Side-chain replacements in a nanobody against streptococcal ribosomal protein S16

The target was 30S ribosomal protein S16 from Streptococcus, possibly a single domain of it: MVEITYIDSYKQERVLNYDSLEDFFRAFAGCLTVPDYLKVNKVTINEQDIHYSGQIGDLYRDMQTRDLSAYL

The starting binder was a nanobody (VHH): QVQLVESGGGLVQAGGSLRLSCAASGIIDNIDYYGWYRQAPGKERELVAGILTFLDREYYADSVKGRFTISRDNAKNTVYLQMNSLKPEDTAVYYCAAIVKSPNPPKYWGQGTQVTVSS

Folding the sequences together gives this model.
Amino acid sequence: MVEITYIDSYKQERVLNYDSLEDFFRAFAGCLTVPDYLKVNKVTINEQDIHYSGQIGDLYRDMQTRDLSAYL
Amino acid sequence: QVQLVESGGGLVQAGGSLRLSCAASGIIDNIDYYGWYRQAPGKERELVAGILTFLDREYYADSVKGRFTISRDNAKNTVYLQMNSLKPEDTAVYYCAAIVKSPNPPKYWGQGTQVTVSS
């Protein structure tokens, strides 16, 4: 449902997956083990690229402010 | 399975109001999202308003912002669309849709209700 591709501290591409938007918001409202400063390469909702550009630490707020109904 | 039943459509004069209802039944515990969509003759079906159930986060098409309000009554498992200041261009069949929590989420549709706004 939600897939996040980011670059870790060793410059390796990593993926976070959530089965639903609720699972994503619950996880990102809490304390993540992934550092906030790491770069996000891609975020998809239902395999649709939302064109997010930024870091892990800014993603929660971006997802709260955009119209998600376009990807549902 | 989820079943959606719309009601509240009808004929109304421009400037008037209608309230649409969408009653949900079946396996409804895991619905993440309800949406109201509409389709006018010769046009594509378009989103009117949507709501995320876990945050009560509302979305509206630009054409209806400030005039339409989506809401829920959890006790009745019902989603509403309050339509105010109706215009002839709001004339369409209005459909309720629901998306369930799943990695491959199915989308369920109601049968639709006609709204006709006369000038």

The site combined two helical regions of the target, one carrying L21, E22 and F25 and the other M63, Q64 and S69, with loop residues including D19, S20, N46, D67, L68 and L72. It thus mixed hydrophobic side chains with acidic and polar ones. Numbering runs sequentially along each chain rather than by an antibody scheme, and residues below belong to the binder unless assigned to the target.

All structures and binding effects here were computed, so experiments might show something different. Each mutant was made from, and compared with, the current lead, which at first was the starting nanobody.

1. Y59R replaced a CDR2 tyrosine that lay against target D67, L68 and S69. The predicted change in binding was a decrease. The mutant could not be placed reliably on the target. Although arginine could in principle pair with target D67, a flat ring probably suited this stretch better than a flexible, charged chain.

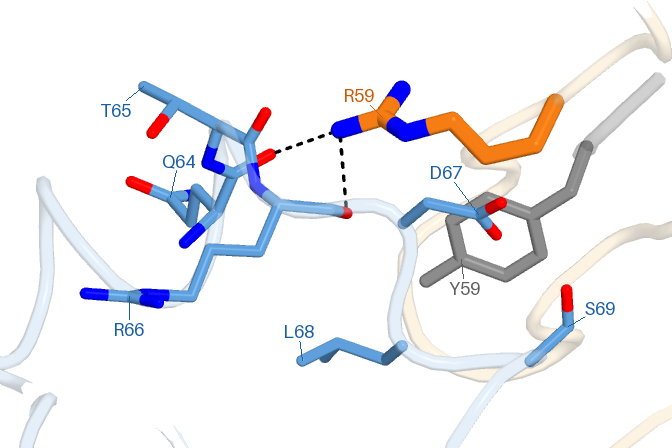
Y59R is shown beside target residues Q64 to S69, with the old side chain gray, the new one orange and the target's residues blue. The close-ups each come from a single predicted structure, whose polar contacts are dashed; the discussion ignores those that don't recur across predictions.

2. R57Y/Y59F changed the same tyrosine along with R57, which hydrogen-bonded to the backbone of target Q64. The model indicated impaired binding and gave no dependable arrangement of the complex. Losing either the arginine's hydrogen bond or the tyrosine's hydroxyl could have been responsible.

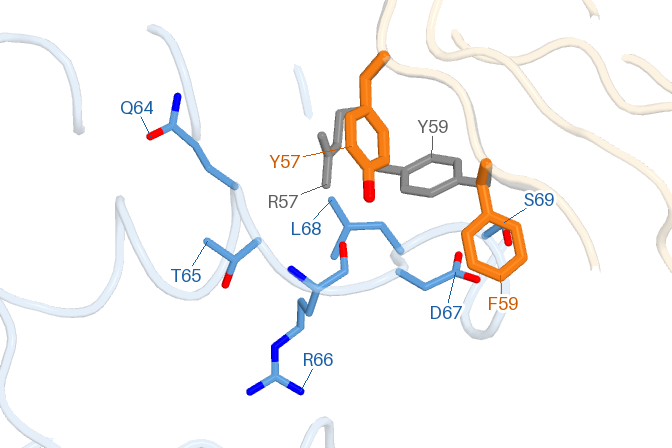
R57Y/Y59F is laid onto the earlier design's pose, next to target residues Q64 to S69.

3. Y59V put a small, branched side chain in place of the ring that rested on target D67, L68 and S69. With this replacement, interaction was predicted to be disfavoured, and the binding geometry was uncertain. Valine probably could not cover the same surface, which suggested that hydrophobic character alone was insufficient here.

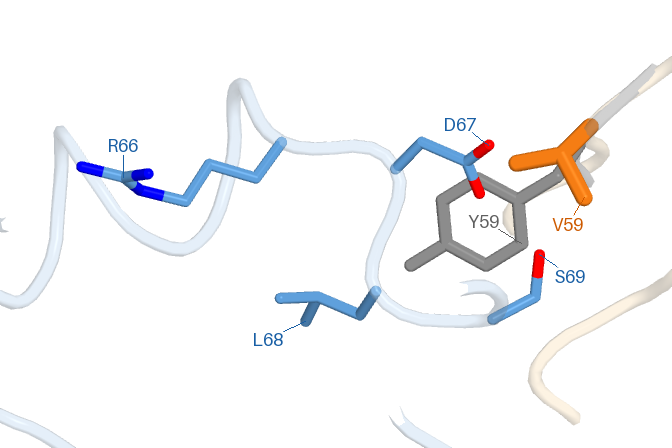
Y59V is shown with target R66, D67, L68 and S69.

4. I99W enlarged a CDR3 residue that touched target L72. The computed effect was a decrease in binding. No trustworthy structure emerged to explain it, but the bulky indole may have needed more room than was available beside the target's leucine.

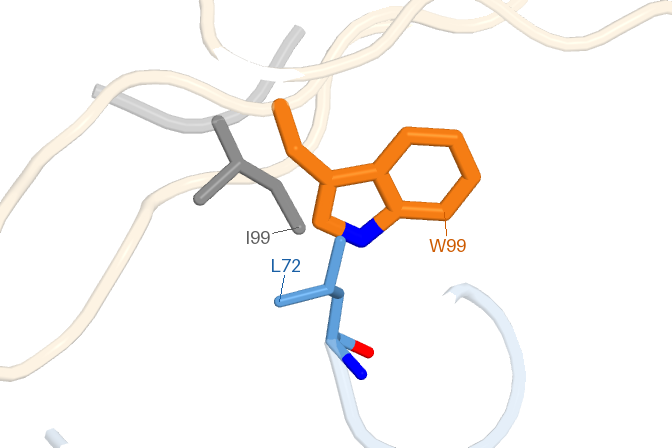
I99W is shown beside target L72.

5. L55K/P103S altered a CDR2 leucine in contact with target F25 and a CDR3 proline in contact with target D19. Modelled binding was impaired, and the nanobody's position was left unresolved. Lysine is a poor substitute for leucine in a hydrophobic contact, and serine can loosen a loop, so either might have contributed.

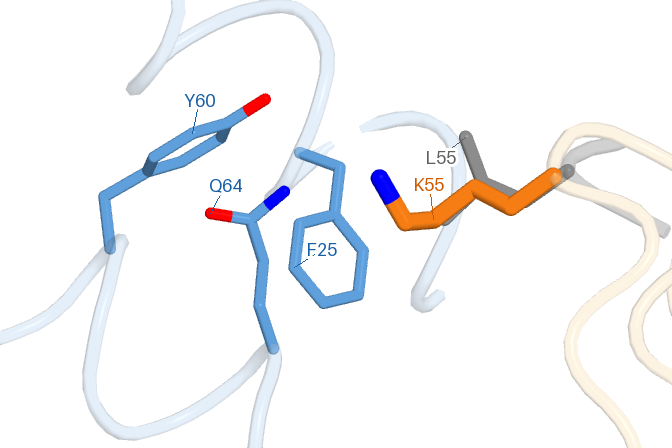
L55K is shown near target F25, Y60 and Q64.

6. F54Y/K101H added a hydroxyl to the CDR2 ring that met target L21, E22 and F25. It also removed a CDR3 lysine that touched target S20 and formed salt bridges with target E22 and D23. Interaction was predicted to be disfavoured, with no clear binding mode. Histidine, shorter and mostly neutral, would be unlikely to keep those bridges, though the added hydroxyl could also have interfered.

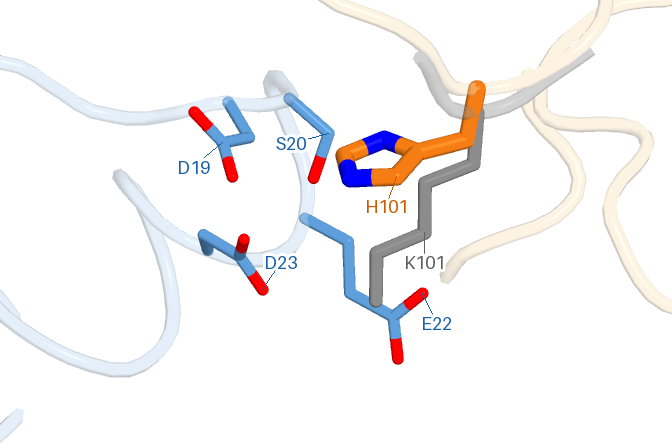
K101H is overlaid on the earlier design's pose, with target D19, S20, E22 and D23.

7. Y33F/F54L took the hydroxyl from a CDR1 tyrosine lying on target S69 and L72, and the ring from the residue facing target L21, E22 and F25. Predicted binding decreased. The new contacts could not be established, but each replacement trimmed an interface side chain and may have left the surfaces less closely fitted.

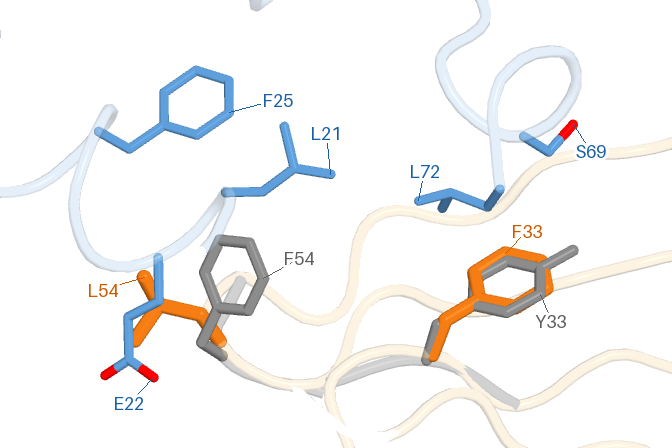
Y33F/F54L is laid onto the earlier design's pose, with target L21, E22, F25, S69 and L72.

8. L55G/R57Q/P105F changed the residues that met target F25, the backbone of target Q64 and target N46, respectively. The model reported impaired binding and no well-defined complex. Glycine left no side chain to cover target F25, a plausible cost that could not be separated from the other replacements.

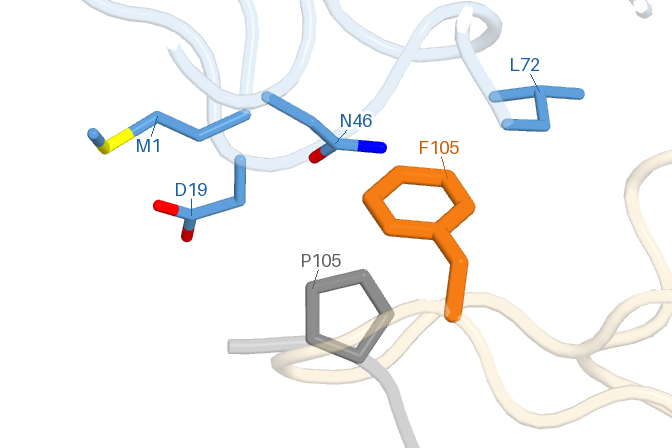
P105F is shown with target M1, D19, N46 and L72.

9. I99T/P103R placed a smaller, polar residue where isoleucine touched target L72, and a long, positive one where proline touched target D19. Interaction was predicted to be favoured, and this mutant became the current lead. T99 only grazed target L72, while R103 lay against target M1. The new contact, or added positive charge near an acidic surface, may have helped, although neither replacement was tested alone.

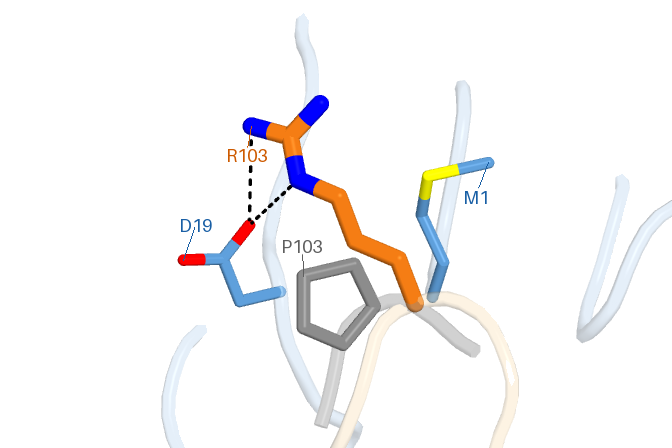
P103R is shown beside target M1 and D19.

10. D32E lengthened an acidic CDR1 side chain that only brushed target S20 and L21. The computed change in binding was an increase, and the replacement was carried forward. E32 rested against target L21 and hydrogen-bonded to the backbone of target L21 and E22, while K101 lost its packing against target E22. The extra methylene probably let the carboxylate reach backbone amides that aspartate could not, without any change in charge.

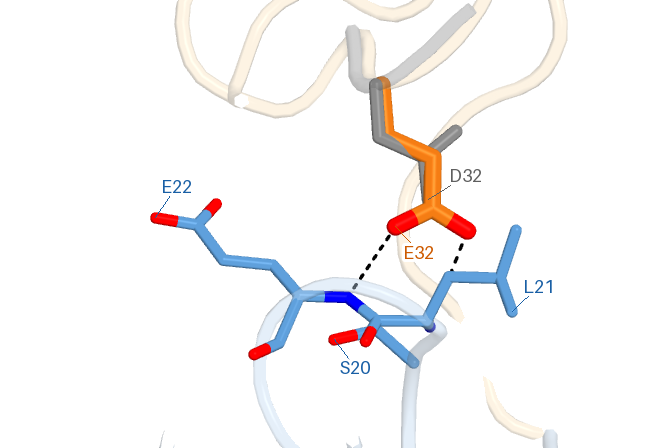
D32E is shown with target S20, L21 and E22.

11. N30S shortened a CDR1 residue that had no persistent contact with the target. Modelled binding was essentially unaltered, so the current lead stayed. Serine made no lasting contact either, as would be expected of a position outside the interface.

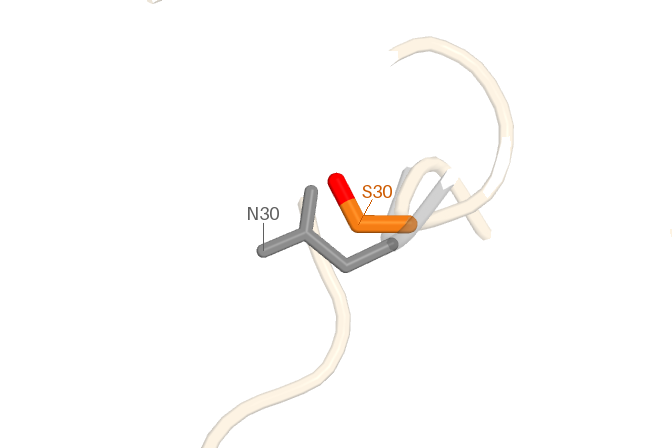
N30S is shown with no target residue close enough to draw.

12. F54V/L55Y/S102G shrank the residue on target L21, E22 and F25, enlarged its neighbour on target F25, and removed a serine side chain that skimmed target M1 and D19. Interaction was predicted to be strongly disfavoured, and no reliable placement was found. Disrupted packing around target F25 was a likely cause, though glycine might also have made CDR3 too mobile.

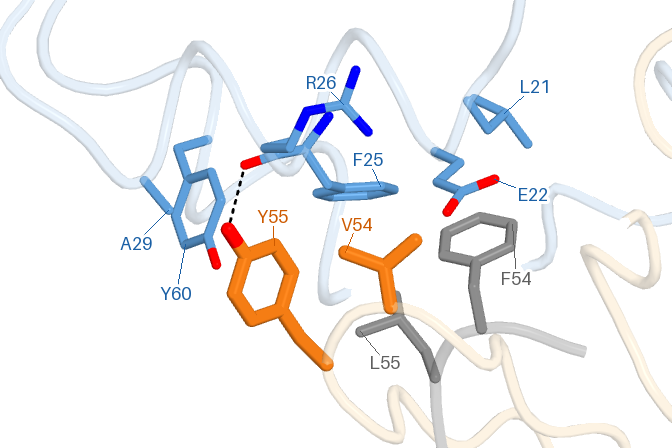
F54V and L55Y are shown with target L21, E22, F25, R26, A29 and Y60.

13. R103E/P105I reversed the charge of an arginine that, in the current lead, touched target M1 and formed a salt bridge with target D19. It also replaced the proline on target N46. Predicted binding fell sharply. E103 made a backbone hydrogen bond to target N46, N104 settled against the same residue, and I105 scarcely reached target L72. Y33 lost its contact with target S69, and K107 its hydrogen bond to the backbone of target L72. Charge repulsion, the missing proline or both may have shifted the loop.

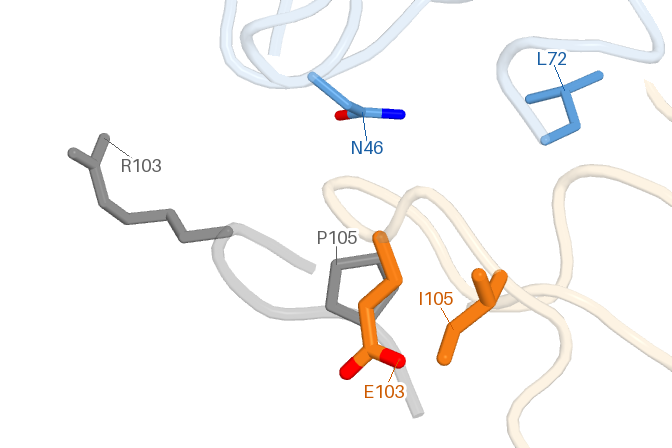
R103E/P105I is shown with target N46 and L72, the old binder laid onto the new pose.

14. R57K/N104S changed an arginine that by now hydrogen-bonded to the backbone of target Q64, T65 and R66, and a CDR3 asparagine with no stable contact. The model showed binding about unaltered, and the mutant was not kept. K57 retained the bond to target Q64, while S104 stayed free. Another long, positive donor apparently sufficed at position 57.

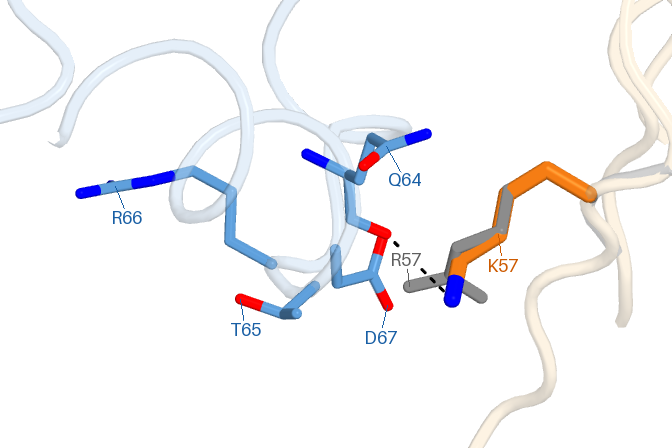
R57K is shown beside target Q64, T65, R66 and D67.

15. N104S alone replaced that same unengaged asparagine. Interaction was predicted to be largely unaffected, and the current lead was retained. Serine again found no steady partner. This result also made it unlikely that the previous mutant had concealed two opposing effects.

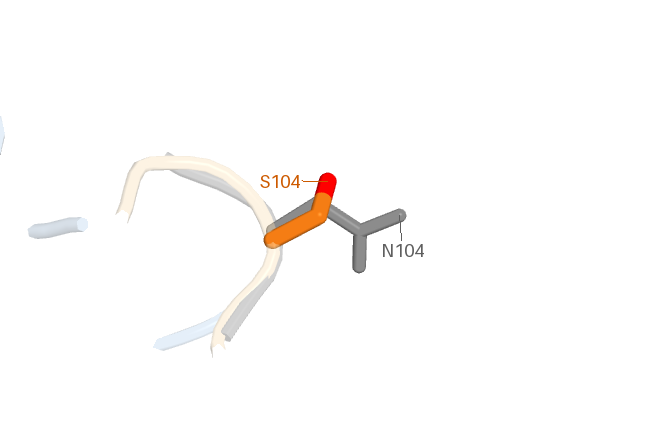
N104S is shown without target residues, none being near enough to draw.

16. P105G removed the proline ring that leaned on target N46. No appreciable change in binding was computed, and the replacement was not adopted. Glycine had no consistent contact with the target, so the proline's packing seemed to contribute little.

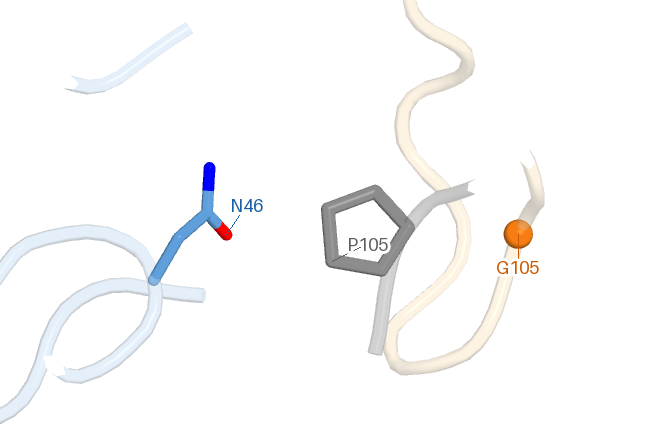
P105G is shown next to target N46.

17. L52F/T99S/K101N enlarged a CDR2 leucine in marginal contact with target L21 and L72, trimmed the threonine that grazed target L72, and replaced the lysine that touched target S20 and paired with target E22. Modelled binding was severely impaired, with no credible arrangement of the partners. Asparagine could not form the salt bridge, but crowding by phenylalanine or the smaller residue at 99 might also have mattered.

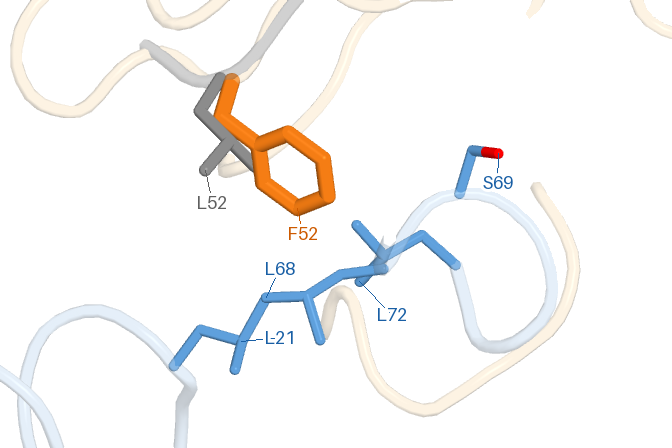
L52F is overlaid on the earlier design's pose, with target L21, L68, S69 and L72.

18. Y33H/T99I exchanged the tyrosine on target S69 and L72 for a smaller ring, and restored isoleucine where threonine lightly touched target L72. Interaction was predicted to be heavily disfavoured. Locally the fit looked reasonable: H33 kept the tyrosine's partners and hydrogen-bonded to target S69, I99 met target L72, and Y59 gained a bond to the backbone of target R66. However, E32 came close to the like charge of target E22, P105 left target N46, and K107 lost its bond to the backbone of target L72. These wider changes may have outweighed the new hydrogen bonds.

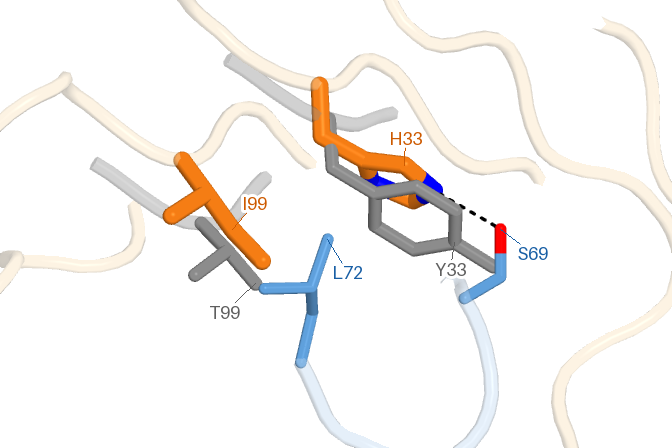
Y33H/T99I is shown with target S69 and L72.

19. N104S/P105G/P106E rewrote a CDR3 segment in which only P105 steadily touched the target, at N46. The predicted change in binding was an increase, making this mutant the current lead. S104 skimmed target N46 and E47, G105 skimmed target N46, and E106 had no stable partner. Elsewhere, E32 gained packing against target S20, and R103 against target E47. Since N104S and P105G had each been neutral alone, the gain presumably came from P106E or from the combination. The new residues' own contacts did not explain it, but losing both prolines may have let the loop settle differently.

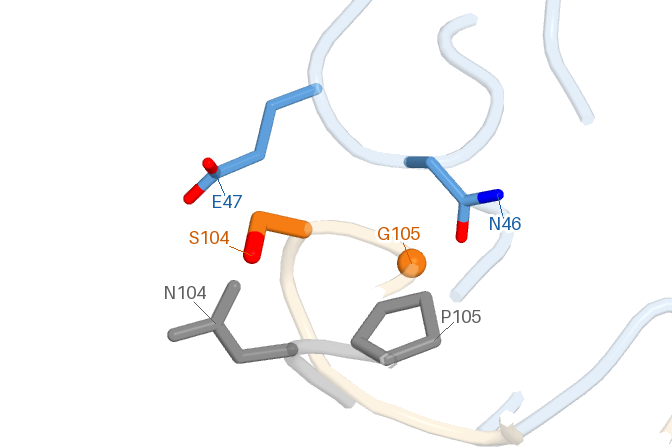
N104S and P105G are shown beside target N46 and E47.

The best design overall carried D32E/I99T/P103R/N104S/P105G/P106E. It was predicted to bind far better than the starting nanobody, and its interface was modelled with moderate confidence.

Its sequence was: QVQLVESGGGLVQAGGSLRLSCAASGIIDNIEYYGWYRQAPGKERELVAGILTFLDREYYADSVKGRFTISRDNAKNTVYLQMNSLKPEDTAVYYCAATVKSRSGEKYWGQGTQVTVSS

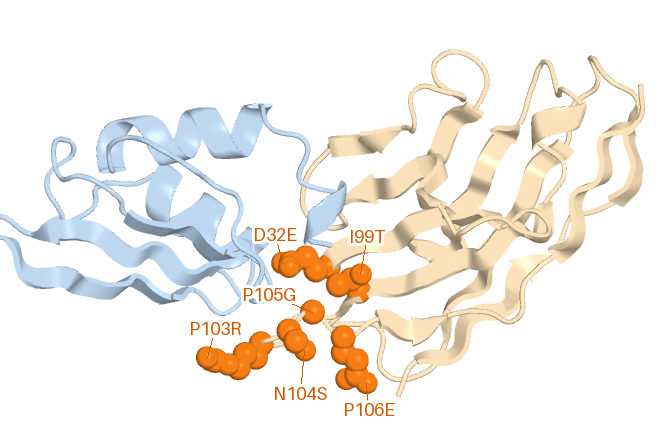
The whole final complex is shown with the target pale blue, the binder pale orange and the side chains that differ from the start as orange spheres.

For this target, the predictions favoured keeping an aromatic and hydrophobic core: F54 on target L21, E22 and F25, L55 on target F25, Y33 on target S69 and L72, and Y59 along target D67 to S69. Every mutant that altered one of these was predicted to bind less well, although only position 59 was changed alone.

Around that core, they favoured polar side chains with enough reach. These were glutamate at 32 for the backbone of target L21 and E22, arginine or lysine at 57 for the backbone of target Q64, lysine at 101 for target E22, and arginine at 103 beside target M1 and E47. The best design also had a small threonine at 99 against target L72, hydrogen bonds from S102 and K107 to the backbone of target M1 and L72, respectively, and no proline from 103 to 106. Positions 30 and 104 accepted serine, and 105 accepted glycine.

The predictions argued most directly against arginine or valine at 59 and tryptophan at 99. On the weaker evidence of combined replacements, they also argued against shrinking the rings at 33 and 54, replacing the leucine at 55, removing the positive charge at 101 or placing an acid at 103.